A binder for this site on kappa-carrageenase has to grip short strands and loops that offer no charged side chain for a salt bridge. The available chemistry is a mixture of nonpolar side chains, small polar groups and backbone, with water competing for every hydrogen bond.

Target sequence: MTAKFEKTQGTVVSISATEASEANPAGITWLSTSCSAKELSYTGGQKDDIEVTTLCSTEKEMTNGLSAPAEMTINKNWSAYDDAQDSLMAAYETDTRRAVRVIFPSGNGFAYLAEVRQNSWSVATSGVVSASFTLRIIGKPIRIFAVNIPVTGVILDKTTASVSLGNSLQLTPTIAPTTATNKAVTWTSSNPANVMVSTAGVITALAVGTSTITVKTTDGGKTATCVVTVTA

Starting design, an 82-residue helical minibinder: MPTLDEVLARFERMLRFFARHDVEYPEEVIEAFAQLFRRLGLPEFAEEFLRVFEEDGMLAAFRRGAALLREHREEHREELRR

Predicted structure:
């Protein structure tokens, strides 16, 4: 069993180019902040405590009340040529709402409807100009789920090969479709002590004889083979 | 059926490849090389090879295996001189 997590490097943060009335509108133009965004945080609204302590209670008893609005902060490098930044500034200036989409490297994420409550920038004696936007989230966020495109096949650039003793050869797999989400492969040799194959598909001829090299896709278990003959 | 010199040559080819390349190999390959020791009638070498793999990784295991084979070859030569 392995840890469950989402990586942060490669997260795409996008802002609708124009006013939005829902969190994940169809047909809207999305503007990315990913090349200037340094940090994004989302804080769900804190629910009020409602005391329900009775005369029979031996300690305070509480339940949840109404939620405060959720908040998002975007810290980024300021740039004069950043369309997403311009949309955030326009949202602040005109009191119009924007959709915000956060997509993790996995393809999972969230979409939000937001108002921009604060637009700030700063300059220090060193570094770059920075900007900070504080957003109030309207309504419930929408979950975005990753799209998986399955592997349907694999082929090798060679189905037979002859390699002299002590030399190496690269075998190159081609995964179908080219849009498949998970193109990871594993390699095996029928005689690894005679012909060794690396995780990158490089075979090394260690002893005279023949061996069958097999590539297998992690997704879908598709295979292709190459029969390797080692000559002296 | 491989000779001690043939098995040592395989280990040496792998070590030369490791020296030139930063590539990874599937871990199941280790058992195939351990079987070469067993075919030579040297199961204690297979056990040491596997132990070093578990403790210190694949490169260390191949270095140790080659050293064991070189030492065994030299002991054989000394026996022939007597």
């Amino acid at each position: 069993m392995t840890a469950k997590f989402e990586k942060t490097q490669g997260t795409v943060v996008s802002i609708s180019a124009t006013e939005a009335s829902e969190a994940n509108p169809a047909g809207i133009t999305w503007l990315s902040t990913s090349c200037s965004a340094k940090e994004l945080s989302y804080t769900g609204g804190q629910k009020d405590d409602i005391e329900v302590t009775t005369l029979c209670s031996t300690e305070k008893e509480m339940t949840n009340g109404l939620s405060a609005p959720a908040e998002m902060t975007i810290n980024k490098n300021w740039s004069a040529y950043d369309d997403a930044q311009d949309s955030l500034m326009a949202a602040y200036e005109t009191d119009t709402r924007r959709a915000v989409r956060v997509i993790f490297p996995s393809g999972n994420g969230f979409a939000y409807l937001a108002e921009v409550r604060q637009n700030s920038w700063s300059v220090a004696t060193s570094g770059v100009v920075s900007a900070s936007f504080t957003l109030r989230i309207i309504g419930k966020p929408i979950r975005i789920f990753a799209v998986n495109i399955p592997v349907t096949g694999v082929i090798l650039d060679k189905t037979t090969a002859s390699v002299s003793l002590g030399n190496s050869l690269q075998l190159t797999p081609t995964i179908a479709p080219t849009t498949a989400t998970n193109k990871a492969v594993t390699w095996t040799s029928s005689n690894p002590a005679n012909v060794m194959v690396s995780t990158a598909g490089v075979i090394t001829a260690l002893a005279v004889g023949t061996s069958t090299i097999t590539v297998k896709t992690t997704d879908g278990g598709k295979t292709a083979t190459c029969v390797v003959t080692v000559t002296a | 059926m491989p000779t001690l010199d043939e098995v040592l040559a395989r280990f040496e080819r792998m070590l030369r490849f490791f020296a030139r390349h930063d590539v990874e190999y599937p871990e199941e390959v280790i058992e195939a090389f351990a079987q070469l020791f067993r075919r030579l009638g040297l199961p204690e070498f297979a056990e040491e090879f596997l132990r070093v793999f578990e403790e210190d990784g694949m490169l260390a295991a191949f270095r140790r295996g080659a050293a064991l084979l070189r030492e065994h070859r030299e002991e054989h030569r000394e026996e022939l001189r007597r």

All structures here were predicted, and every judgment of binding was computed from them rather than measured. Residues cited with numbers above 160 belong to the target, and the rest to the binder.

## Mutant 1: Phe17→Asn

Phe17, on the binder's first helix, rested against the target's Val202. In this model, Phe17→Asn appeared to leave the binder worse at binding. No reliable pose emerged, and the starting sequence remained the working design. A small polar amide probably could not replace the ring against valine.

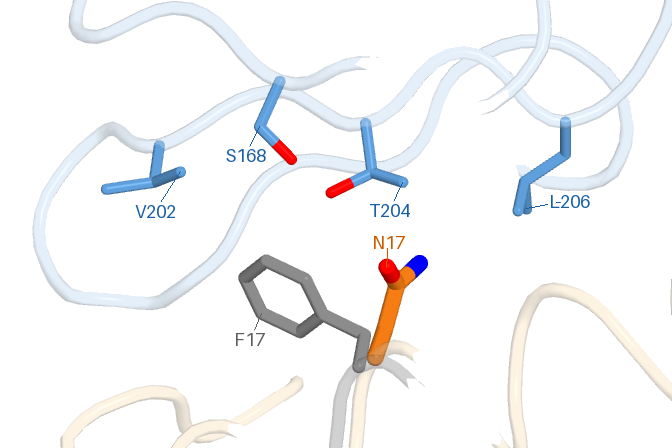
Phe17→Asn, with the old side chain gray, the new one orange, and target residues Ser168, Val202, Thr204 and Leu206 blue. Dashes in these pictures mark polar contacts in a single prediction; some don't hold up in repeat predictions, and the text doesn't count them.

## Mutant 2: Arg10→Tyr/Arg13→Ile

On helix 1, Arg10 hydrogen-bonded to Asn194 and touched Leu206 and Ala207, while Arg13 lay against Leu165 and Leu206 and bonded to the latter's backbone. Carrying both edits, the binder was predicted to be weaker than the working design. Its placement was uncertain, perhaps because neither replacement offers arginine's flexible reach and multiple hydrogen-bond donors.

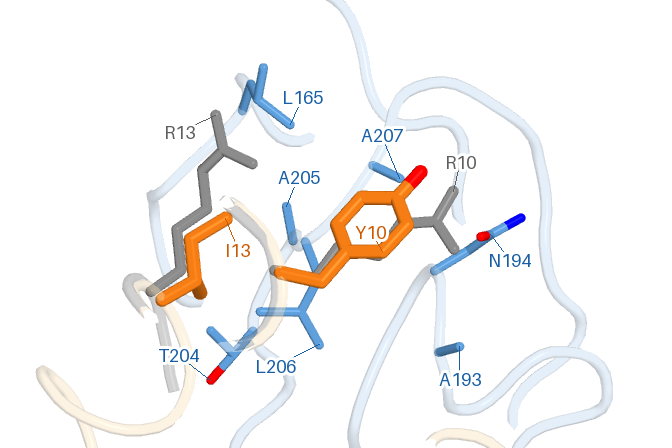
Arg10→Tyr/Arg13→Ile overlaid on the earlier pose, near target Leu165, Asn194 and Leu206.

## Mutant 3: Phe17→Tyr/Tyr25→Leu/Leu36→His

Phe17 touched Val202, loop residue Tyr25 lay along Met196, Val197 and Ser198, and Leu36 on helix 2 met Ala193. The computed effect of these edits was to weaken binding. Added polarity at 17 and 36 may have hurt, but no dependable pose supported blaming any one edit.

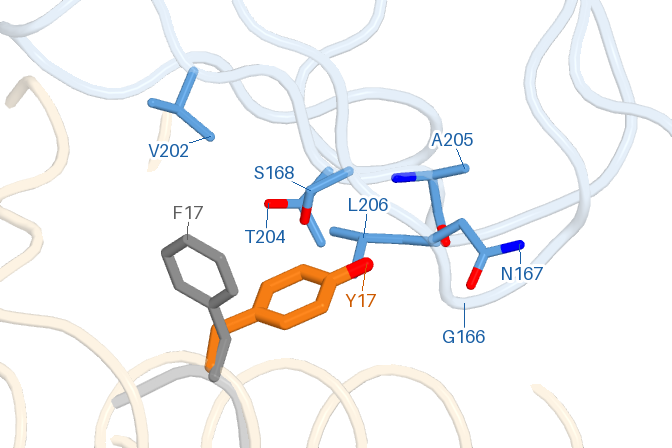
Phe17→Tyr overlaid on the earlier pose, near target Val202 and Thr204.

## Mutant 4: Arg10→Phe/Arg13→Met/Ala32→Asp

Both arginines contacted Leu206, and Ala32 on helix 2 touched Pro192. The prediction was that this mutant might well bind less tightly than the working design. It found no convincing placement. Lost arginine hydrogen bonds or a charge beside proline could have been responsible.

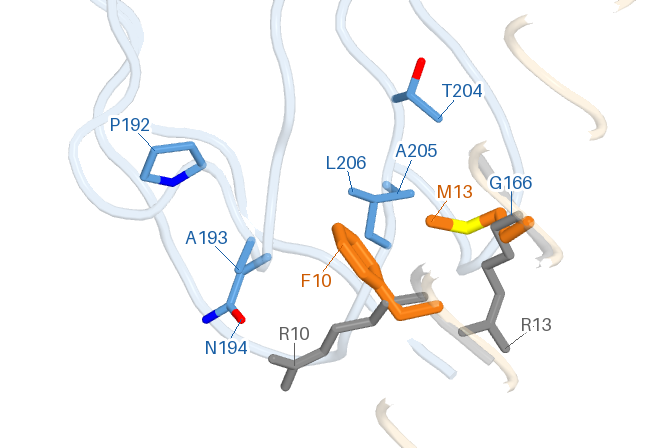
Arg10→Phe/Arg13→Met overlaid on the earlier pose, near target Asn194 and Leu206.

## Mutant 5: Met1→Ser/Val29→Thr

Met1 had no lasting target contact, while Val29 on helix 2 sat against Pro192 and Met196. Relative to the working design, the pair made a far better predicted binder, and both edits were kept.

Thr29 only grazed those residues, and the binder shifted. Phe17 moved from Val202 to Met196 and Ser198, His21 replaced Val23 against Ser198, and Glu24 lost its backbone-to-backbone bond with Thr199. Exchanging a methyl for a hydroxyl may have encouraged this reseating, although neither edit was tested alone.

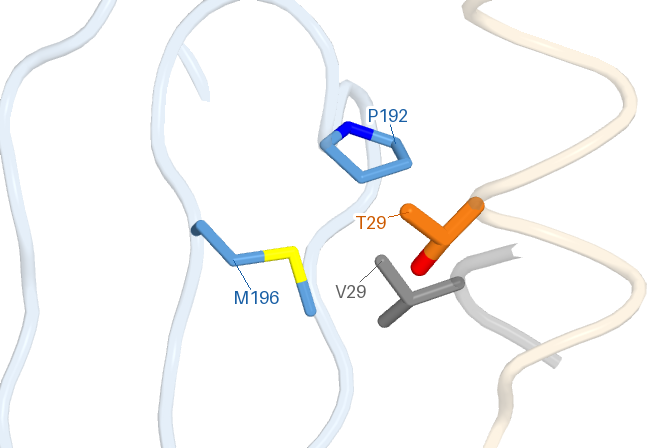
Val29→Thr beside target Pro192 and Met196.

## Mutant 6: Arg10→Phe/Val23→Lys

Arg10 now bonded to the Ala193 backbone and touched Ala207, and loop residue Val23 contacted Met196. In the model, these edits appeared to leave the binder far worse. No trustworthy pose remained. Plausibly, phenylalanine forfeited a useful hydrogen bond, or lysine's charge suited the methionine poorly.

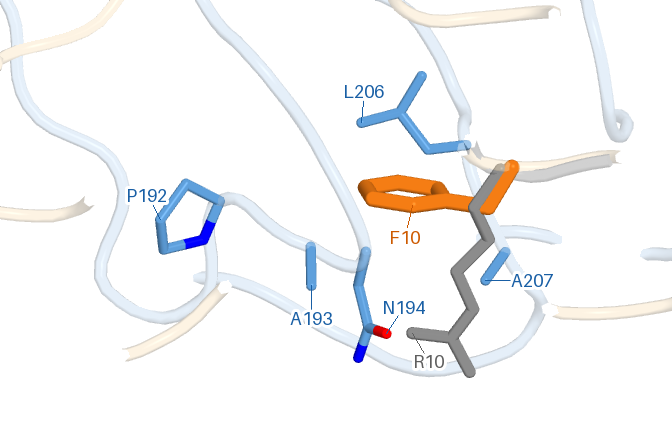
Arg10→Phe overlaid on the earlier pose, near target Ala193 and Ala207.

## Mutant 7: Tyr25→Pro

In the shifted pose, Tyr25 leaned on Trp187 and Thr188. Carrying proline there, the binder was expected to be far weaker. Pro25 reached Met196, but Val23 lost it, His21 left Ser198, and the backbone bond to Thr199 passed from Asp22 to Glu24. Proline's constrained backbone probably distorted the loop.

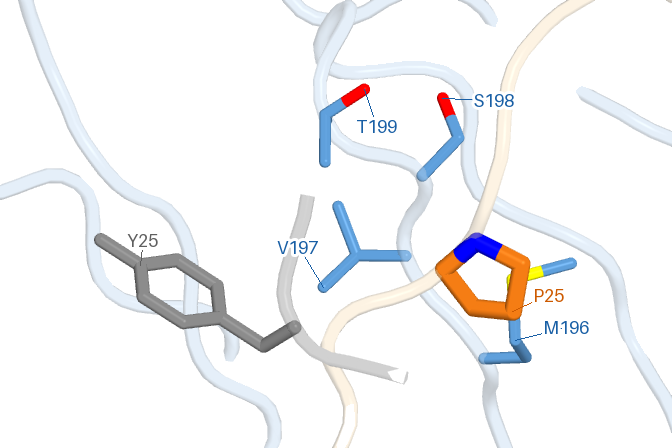
Tyr25→Pro near target Met196 and Thr199, with the old binder overlaid on the new pose.

## Mutant 8: Tyr25→Gly

This edit removed the side chain that met Trp187 and Thr188. Its modelled effect was to leave binding about as it was, and it was not kept. Gly25 skimmed Met196 through Ser198. His21's contacts and Asp22's backbone bond were lost, while Arg13, Phe17 and Val23 gained contacts that may have compensated. The ring therefore seemed dispensable, suggesting that proline's problem was geometry.

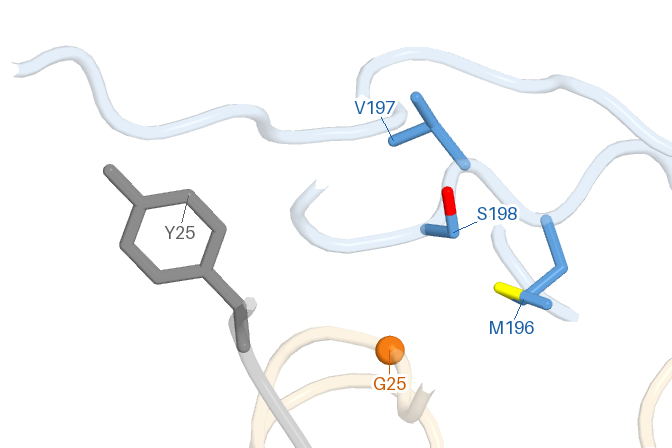
Tyr25→Gly near target Met196, Val197 and Ser198, with the old binder overlaid on the new pose.

## Mutant 9: Arg13→Gly

Arg13 still lay across Leu165 and Leu206, bonding to the Leu206 backbone. Taken alone, Arg13→Gly was predicted to give much looser binding. The binder could not be placed reliably, probably because glycine supplied neither the packing nor the side-chain hydrogen bond.

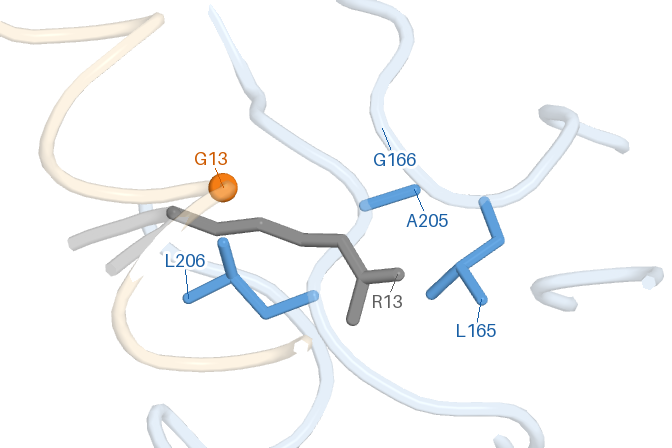
Arg13→Gly beside target Leu165 and Leu206.

## Mutant 10: Arg13→Gln

Here glutamine replaced the arginine spanning those same leucines. Relative to the working design, it made a far poorer predicted binder, with no settled pose. Glutamine can donate hydrogen bonds, so arginine's length, charge or flat guanidinium group probably mattered.

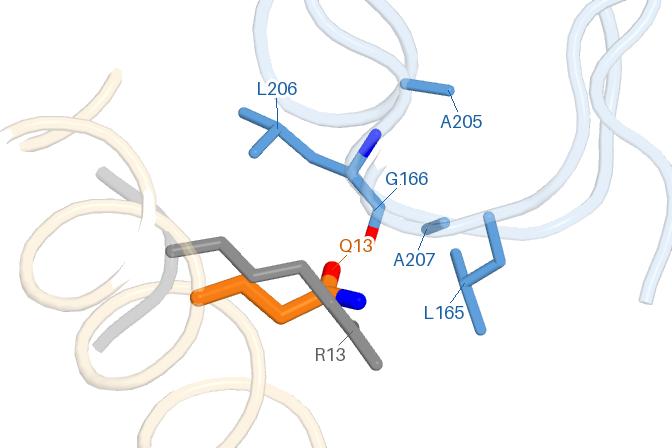
Arg13→Gln beside target Leu165, Leu206 and Ala207.

## Mutant 11: Met14→Ala/Phe18→Met/Gln35→Ala

Met14 on helix 1 touched Met196, whereas neither Phe18, a turn along, nor Gln35 on helix 2 consistently reached the target. In this model, the edits appeared to improve binding, and all three entered the working design.

Ala14 contacted Met196 and Leu206, Met18 reached Met196, and Ala35 stayed clear. Arg13 added Gly166, and Phe17 regained Val202. Less bulk at 14 may have let the helix settle closer, but the credit belonged to the set.

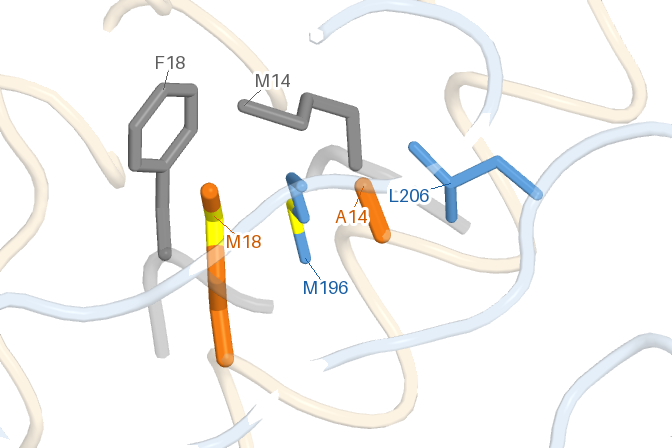
Met14→Ala/Phe18→Met beside target Met196 and Leu206.

## Mutant 12: Arg13→Lys/Met18→Glu

Arg13 engaged Leu165, Gly166 and Leu206, and Met18 touched Met196. Carrying these edits, the binder was computed to be far weaker, and its pose was unresolved. Lysine kept the charge without arginine's hydrogen-bonding geometry, while glutamate brought charge to a nonpolar contact. Either could explain the loss.

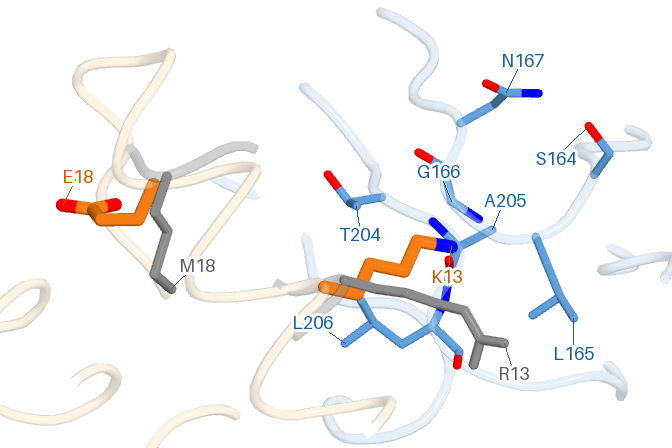
Arg13→Lys/Met18→Glu overlaid on the earlier pose, with target Leu165, Gly166 and Leu206.

## Mutant 13: Ala14→Trp/Glu24→Leu/Thr29→Val

Ala14 sat against Met196 and Leu206, the loop's Glu24 again shared a backbone bond with Thr199, and Thr29 brushed Pro192 and Met196. What these edits did to predicted binding was weaken it sharply. No credible pose resulted. Crowding by tryptophan seemed likely, though the loop edit or the reversion at 29 could have contributed.

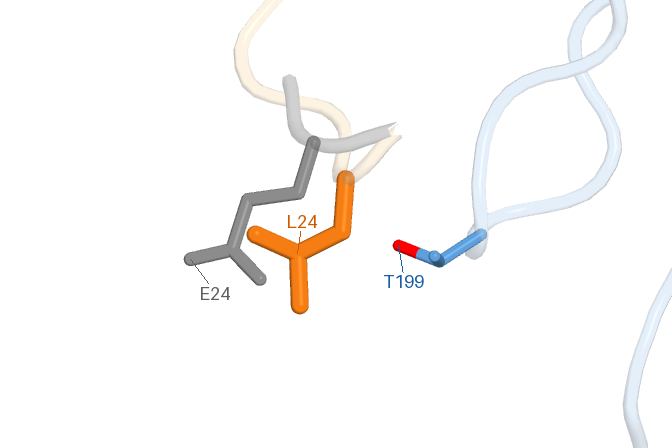
Glu24→Leu overlaid on the earlier pose, beside target Thr199.

## Mutant 14: Arg10→Leu/Ala32→Phe

Arg10 bonded to Ala193 and Asn194 and lay against Leu206 and Ala207, while Ala32 met Pro192. This mutant was expected to bind far less tightly than the working design. Its contacts could not be established, but leucine cannot make arginine's hydrogen bonds, and phenylalanine may have crowded Pro192.

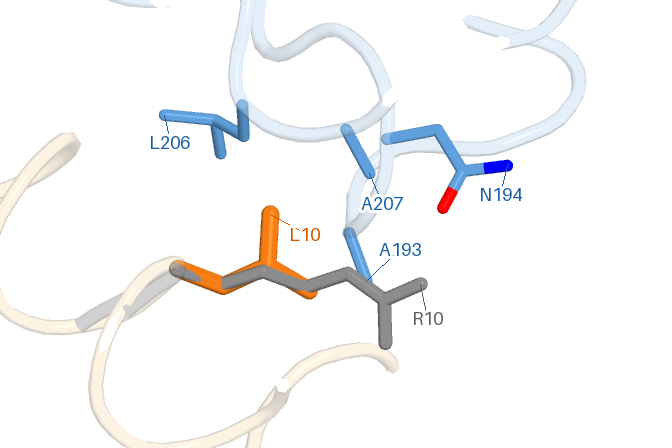
Arg10→Leu overlaid on the earlier pose, near target Ala193, Asn194 and Leu206.

## Mutant 15: Leu59→Glu

Leu59, on helix 4, made no persistent contact with the target. Relative to the working design, Leu59→Glu made a better predicted binder and was kept. Glu59 also stayed off the interface. Elsewhere, Asp22 gained a hydrogen bond to Thr199, Tyr25 met Pro192 and bonded to the Val197 backbone, and Arg10 lost its bond to Asn194. The contacts did not explain how this distant edit helped.

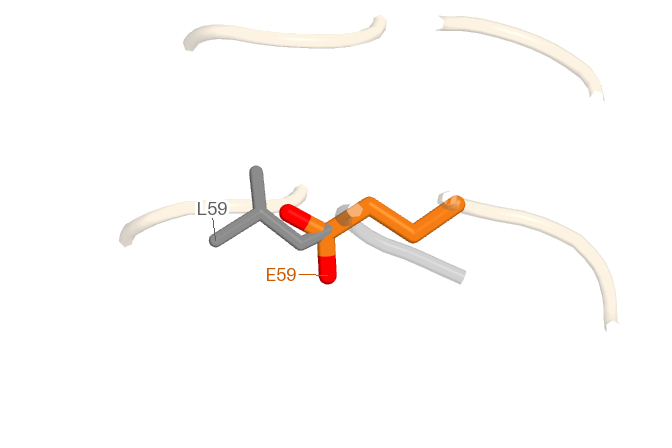
Leu59→Glu, with no target residue near enough to draw.

## What the target wants

The best design, predicted to bind far better than the start, carried Met1→Ser/Met14→Ala/Phe18→Met/Val29→Thr/Gln35→Ala/Leu59→Glu.

Final sequence: SPTLDEVLARFERALRFMARHDVEYPEETIEAFAALFRRLGLPEFAEEFLRVFEEDGMEAAFRRGAALLREHREEHREELRR

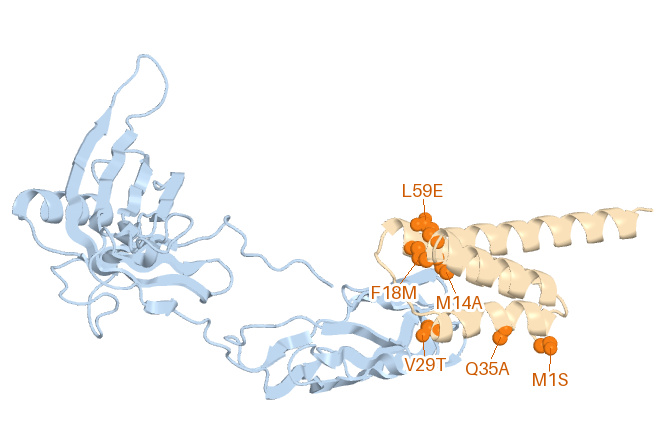
The final complex, with the target pale blue, the binder pale orange, and side chains that differ from the start as orange spheres.

The predictions favored nonpolar cover over the target's Met196 and Leu206, bordered by hydrogen bonds to its backbone. Binder residues Ala14, Phe17, Val23, Phe33 and Phe62 supplied the cover, while Arg10, Arg13, Asp22 and Tyr25 bonded to Ala193, Leu206, Thr199 and Val197, respectively.

Single edits supported arginine at 13, phenylalanine at 17 and, away from the interface, glutamate at 59. Arginine at 10, alanine at 14 and 32, methionine at 18 and threonine at 29 were favored only through combined edits. Position 25 could lose its ring but did not tolerate proline. The predictions also argued against shortening Arg13 or making 17 small and polar and, less certainly, against bulk at 14 or 32 and charge at 18, 23 or 32.